# Mutating a minibinder against a Nocardiopsis DsbA family protein

The target is a putative DsbA family dithiol-disulfide isomerase from Nocardiopsis.

Target sequence: MSAITVWGDIRCPWCWMGRRRLAAALERVEREVTVVHRSFLLEPEGPQSRDRTVRAAALNSWGVSAEQWEATRLRVADAGRADGLAIDMDGVLSIDSRPAHRLVKLAVARGITPDRAWDRAFSGHLERHEDLADPATLRGIGTELGLDGSEVDSLLGSDRYADEVEDDHGAAVALGVGAVPAFLYEERLLSGARSIDELVDLLNGAEAVR

Starting binder sequence: MSVLDSEFASPELRELLEELFEVNPSVYYQIVANIQQARESPDYDDEEEEEFIEIVERYLEKVRR

Folding the sequences together gives this model.
């Protein structure tokens, strides 16, 4: 049985689109390929800006003009819509995603499917504009997914799964991942939110883009 | 720094992205993801690439000061 590894960060809209496209590609291949979901950290030390939203950080710290931000926001929204996702970067909070990654790992360890757990986290951040750094918010997401609330509290009061998240990130860095989402299948590394056709080609053993 | 295809971006943009990675990997990965998606459009051209150059240059200028 073959496995495809996908790396992504909950903060990354293209990672959500890439996972949706991967799911569609897997349906078209019609064979069993195991998906290994690994965390990636766009900001390994947490947000470097004190701005509350990603928009504010982009305008105040990244040198992005309001016009450039709006163009990017619309491009992301249009691409998301094509994948059936309602992504609006204007409301997205600039947060440390590590607690949300740890929650997803707990959910999967408790038998919640990776697709459900990741999708809820992406939606919470990119669509619903929930504060995924807030413990009460994470507790609510966890219980919505079917976790015991006290177990989520225990997770958030500890460093459980912190090492696993860091190890996932480190594995991507060691492979030379230059862009997320990243897909690794049978020693071929493919970066970016590729088309469904490109992902089908990767899964069928066609030459992957380097 | 990771390997980016020579056709991903002009030498000018690639050099800026390498500096950006050293300064702030978070902004780097976001910009790279946006560039990759933009390049999938048949309308992607030198003017769109120049917009990305301006974004990275503006960010780097702020950080250097």

Every structure and effect on binding described here is computed, not measured.

## Design 1: E to Y at position 48

Changing the binder's E to Y at position 48 leaves the ranking about the same, so the starting sequence remains the template, the best design so far. Binder E48, in helix 3, forms a salt bridge with target R75. Tyrosine has no charge to offer, which suggests the bridge is dispensable, although the mutant cannot be placed reliably on the target.

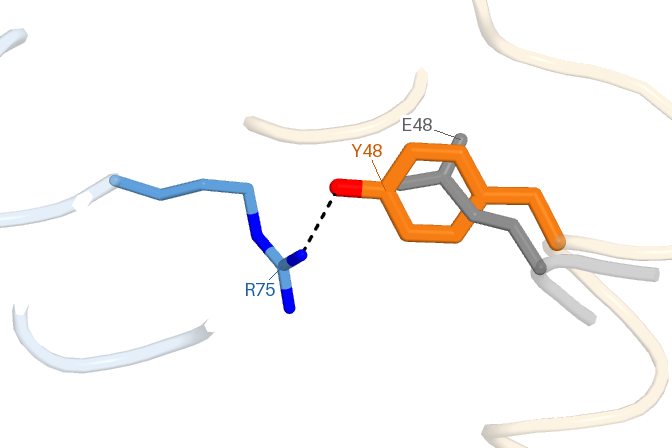
E to Y at position 48 beside target R75, with the old side chain gray, the new one orange and the target blue. Each close-up shows one of several predicted models, with close polar atoms joined by dashes; the discussion ignores those that don't recur across predictions.

## Design 2: Y to F at position 28, R to H at position 58

With Y to F at position 28 and R to H at position 58, the design ranks worse. In the template, binder Y28 hydrogen-bonds to the target's G178 backbone, and binder R58 to target Q68 and the G63 backbone. Phenylalanine lacks the hydroxyl and histidine lacks arginine's reach, so either could cost a bond. The new pose is uncertain, and neither mutation can be singled out.

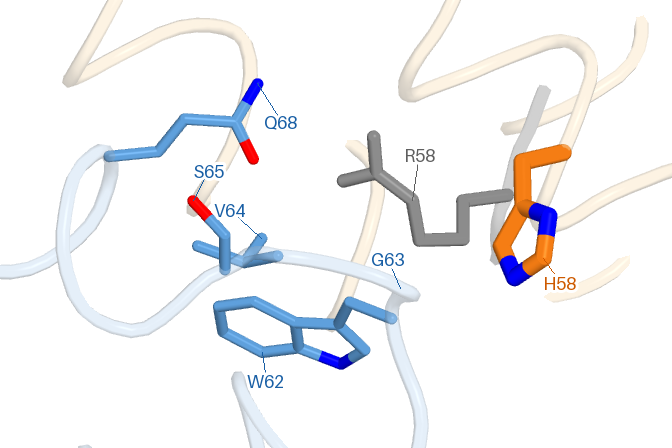
R to H at position 58, with target G63, Q68 and their neighbours.

## Design 3: S to E at position 26

S to E at position 26 ranks lower than the template. Binder S26, in helix 2, rests against target E43, so glutamate would bring two negative charges together. Repulsion or crowding is plausible, but there is no dependable model of the mutant complex to check.

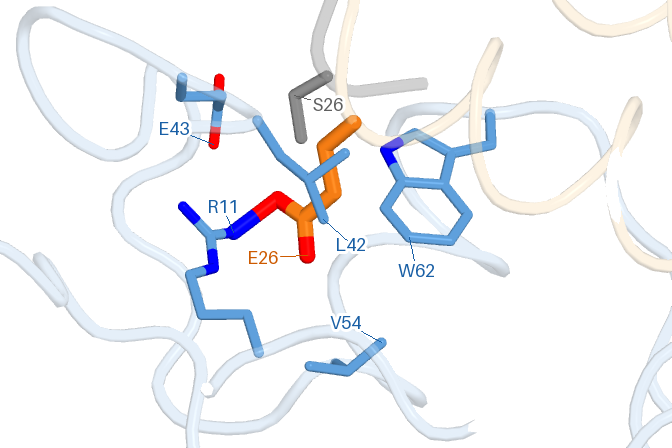
S to E at position 26, with target L42, E43 and W62.

## Design 4: S to D at position 2, I to V at position 53

The ranking hardly moves with S to D at position 2 and I to V at position 53, and neither is kept. Binder S2, in the N-terminal loop, and I53, in helix 3, have no consistent target contact to lose. How this mutant docks is unresolved.

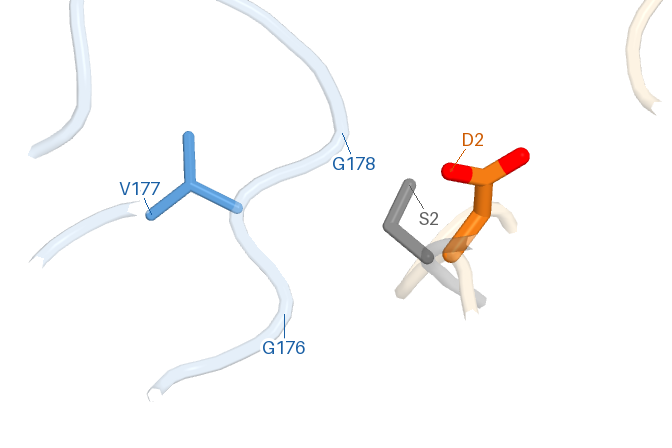
S to D at position 2, with target G176, V177 and G178.

## Design 5: N to L at position 34

N to L at position 34 ranks far better and becomes the template. Binder N34, in helix 2, only grazes target W14 and T72, whereas leucine settles against target W62 and W69. A nonpolar side chain probably suits these aromatic rings better than an amide, which must give up water to be buried.

New contacts also appear elsewhere: binder D5 forms a salt bridge with target R194, and binder Q30 and Q36 hydrogen-bond to target E43 and the V180 backbone, respectively. Part of the gain may therefore come from how the whole binder sits.

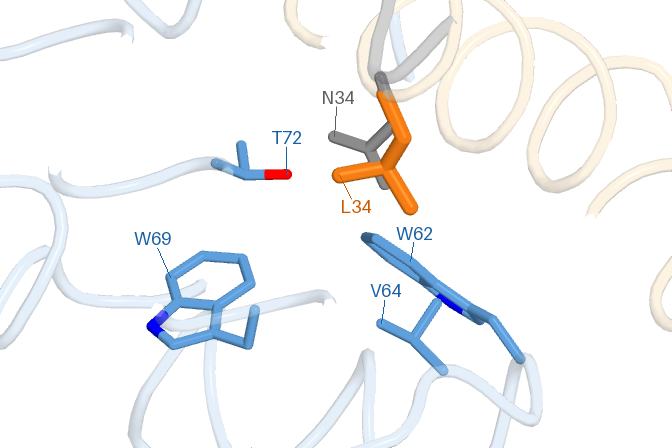
N to L at position 34, with target W62, W69 and T72, and the old binder superimposed on the new pose.

## Design 6: A to L at position 33

Adding A to L at position 33 ranks higher, and the mutation is carried forward. Binder A33 makes no lasting contact, while leucine just reaches target C12, P13, W14 and L42. The longer side chain may begin to fill this largely nonpolar patch, though such light contact is only a partial explanation. Meanwhile, binder V3 meets target G176, and binder Q30 lets go of target E43.

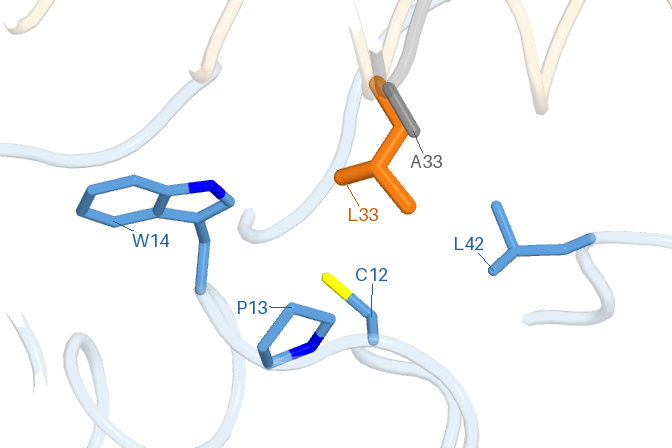
A to L at position 33, with target C12, P13, W14 and L42.

## Design 7: V to R at position 32

The design with V to R at position 32 ranks worse. Both side chains lie against target A179, but binder V3 loses target G176, and binder Q36 loses target G192 and its hydrogen bond to the V180 backbone. A long, charged residue here seems to unsettle the surrounding contacts.

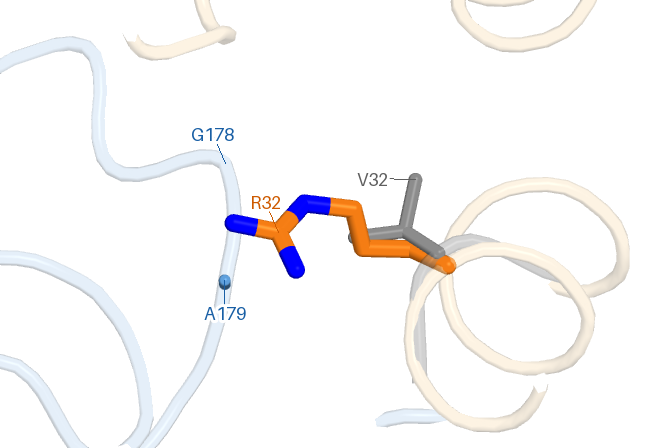
V to R at position 32, with target G178 and A179.

## Design 8: M to Q at position 1, R to K at position 58

Together, M to Q at position 1 and R to K at position 58 rank about level with the template, which stays. Binder M1 only brushes target V173, and glutamine finds no regular partner. Lysine drops the hydrogen bond from binder R58 to the target's G63 backbone, while binder S26 gains contact with target Q48. That hydrogen bond appears nonessential here.

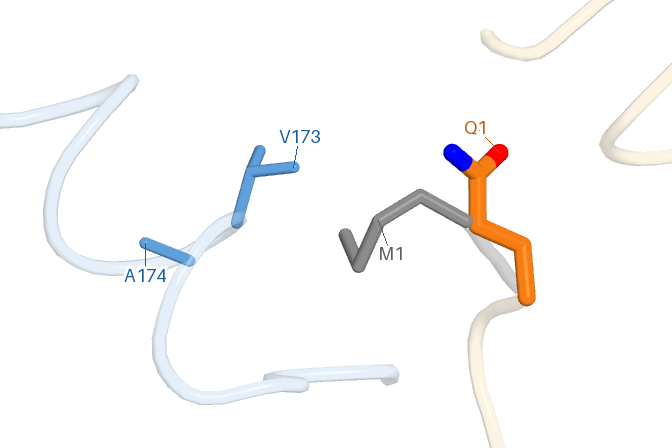
M to Q at position 1, with target V173 and A174.

## Design 9: E to D at position 7

E to D at position 7 makes no real difference to the ranking and is set aside. The charge is conserved, and neither loop residue engages the target consistently. Binder Y28 gains packing against target G178, without evident benefit.

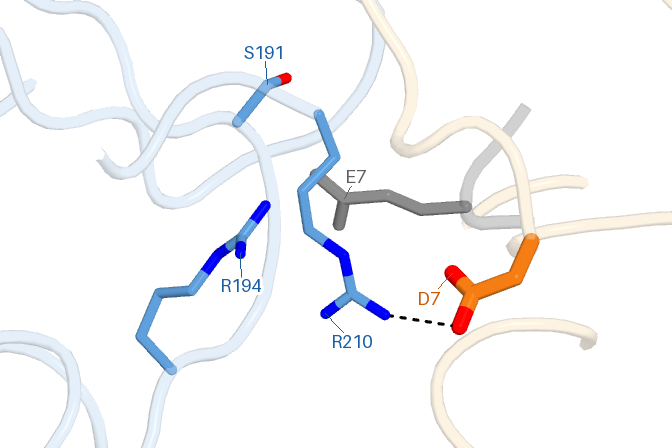
E to D at position 7, with target S191, R194 and R210.

## Design 10: N to Y at position 24

With N to Y at position 24, the design ranks far lower. Binder N24, in the loop before helix 2, hydrogen-bonds to target Q48; tyrosine holds no stable contact. Binder V3 also loses target G176, and binder Q36 loses target G192 and a hydrogen bond to the A193 backbone. The bulky ring may shift the binder, and new contacts, including a salt bridge from binder E40 to target R21, do not compensate.

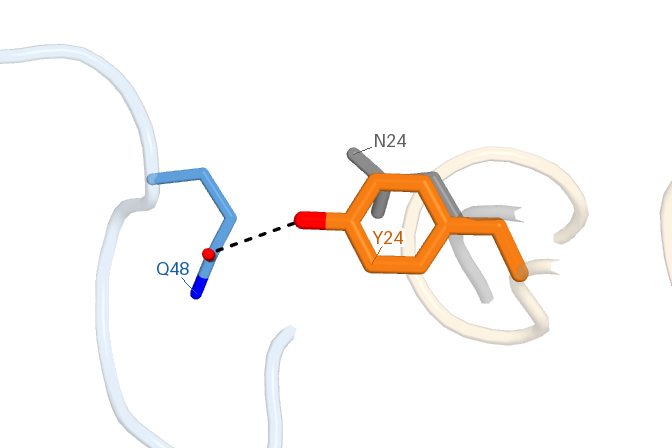
N to Y at position 24, with target Q48.

## Design 11: N to Q at position 24, Q to D at position 37

Combining N to Q at position 24 with Q to D at position 37 ranks better, and both enter the template. Binder Q24 retains an amide and stays against target Q48, though without the hydrogen bond.

In helix 2, binder Q37 hydrogen-bonds to target W14 and lies against W14, T72 and V76. Aspartate keeps the packing with target W14 and T72 and adds a salt bridge to R75, which also hydrogen-bonds to the binder backbone here. Charge pairing is an attractive explanation, but neither mutation is tested alone.

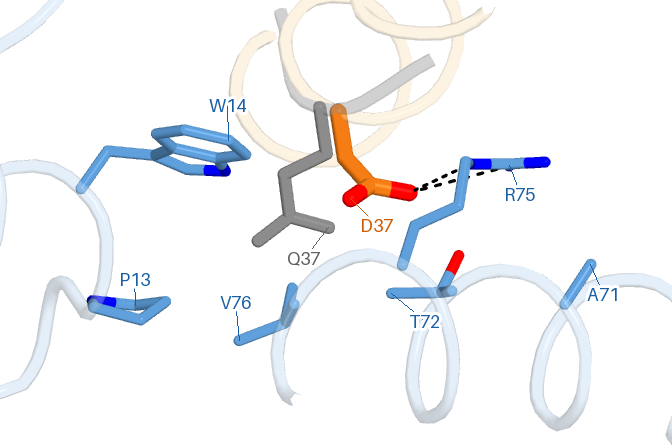
Q to D at position 37, with target W14, T72, R75 and V76.

## Design 12: L to Y at position 4, V to I at position 32

L to Y at position 4 plus V to I at position 32 ranks far worse. Binder L4 sits against target G178, a contact tyrosine fails to keep, while isoleucine still meets target A179. The salt bridge from binder D5 to target R194 disappears, as does the packing of binder L34 against target W62. Both mutations add bulk near small target residues, so either could disturb the fit.

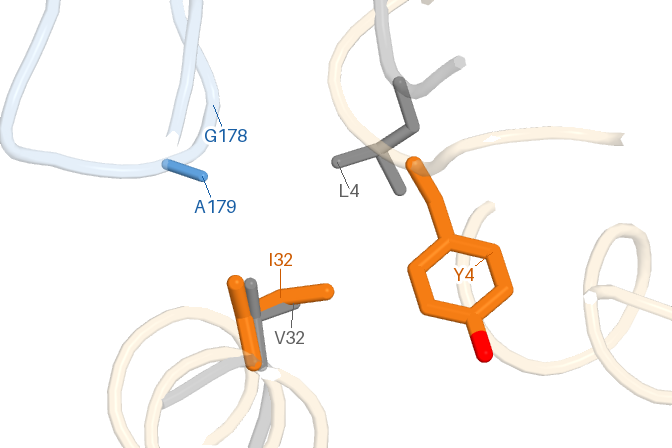
V to I at position 32 and L to Y at position 4, with target G178 and A179.

## Design 13: L to T at position 33

Switching L to T at position 33 ranks lower, so leucine stays. In the current template, binder L33 nestles against target L42, whereas threonine only skims target P13 and W14. Binder D37 gains contacts, but binder Q36 loses its packing against target G192 and A193. Like alanine, threonine is probably too short to fill this patch.

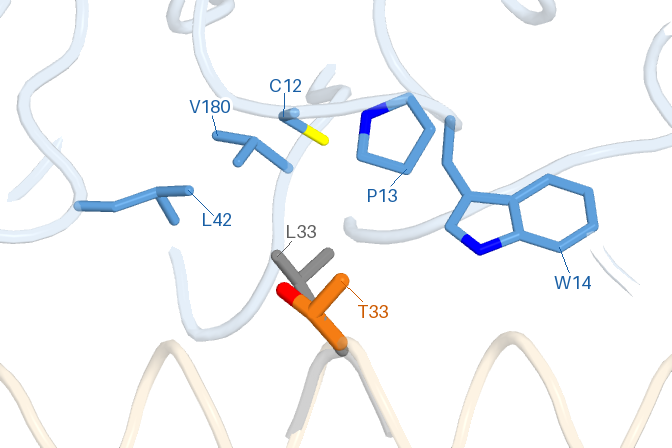
L to T at position 33, with target P13, W14 and L42.

## Design 14: M to A at position 1, V to A at position 3

After M to A at position 1 and V to A at position 3, the ranking is essentially unchanged, and the template stands. Binder position 1 goes from no regular contact to grazing target G176. At binder position 3, packing against that glycine gives way to a hydrogen bond between backbones, which may explain why the smaller side chain is tolerated.

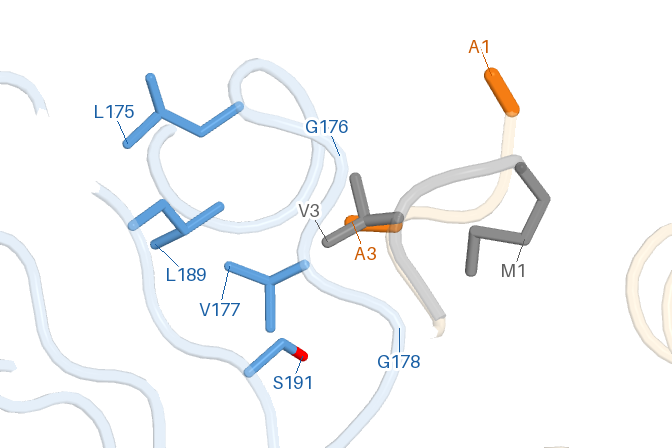
V to A at position 3 and M to A at position 1, with target G176 and nearby residues.

## Design 15: S to P at position 2

S to P at position 2 ranks higher and is kept. Binder S2 has no steady partner, and proline makes only glancing contact with target G176, V177 and G178, too little to explain the result. Proline may restrict the loop to a useful shape, something the aspartate in design 4 would be less likely to do.

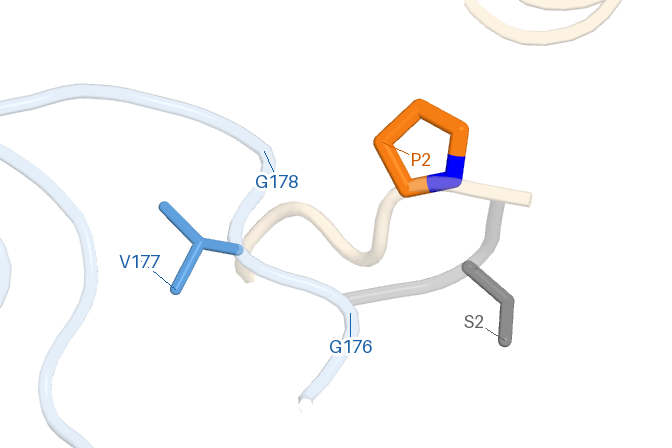
S to P at position 2, with target G176, V177 and G178, and the old binder superimposed on the new pose.

## The resulting binder

Design 15 is the best overall, ranking far better than the start with a confidently predicted interface. It carries S to P at position 2, N to Q at position 24, A to L at position 33, N to L at position 34 and Q to D at position 37.

Final binder sequence: MPVLDSEFASPELRELLEELFEVQPSVYYQIVLLIQDARESPDYDDEEEEEFIEIVERYLEKVRR

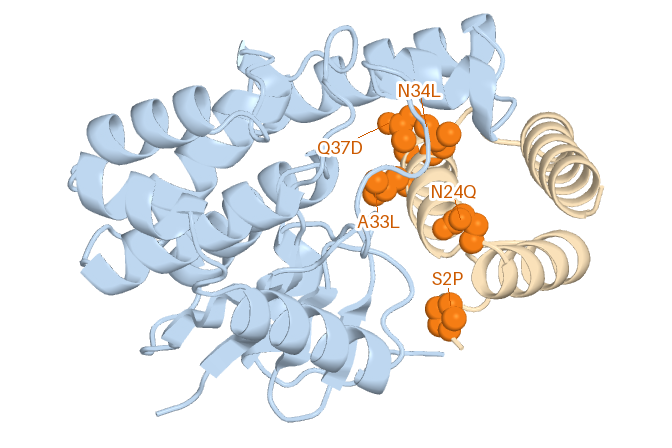
The final complex, with the target pale blue, the binder pale orange and the mutated side chains as orange spheres.

## What this target wants from a binder

The predictions most clearly favor two leucines on binder helix 2: L34 against target W62 and T72, and L33 against target L42. As a pair, they also favor acidic binder D37 beside target R75 and the amide of binder Q24 beside target Q48.

Binder Q36 hydrogen-bonds to the target backbone at V180 and A193, and it loses contacts in several lower-ranked designs. In the binder's N-terminal loop, the favored arrangement has P2, L4 against target G178, and binder D5 paired with target R194. Binder positions 1, 3, 7, 48 and 53 tolerate the mutations tried.

The predictions argue against glutamate at binder position 26, tyrosine at 24, arginine at 32, alanine or threonine at 33, and asparagine at 34. They also disfavor binder Y4 with I32, and F28 with H58, though these are tested only in combination.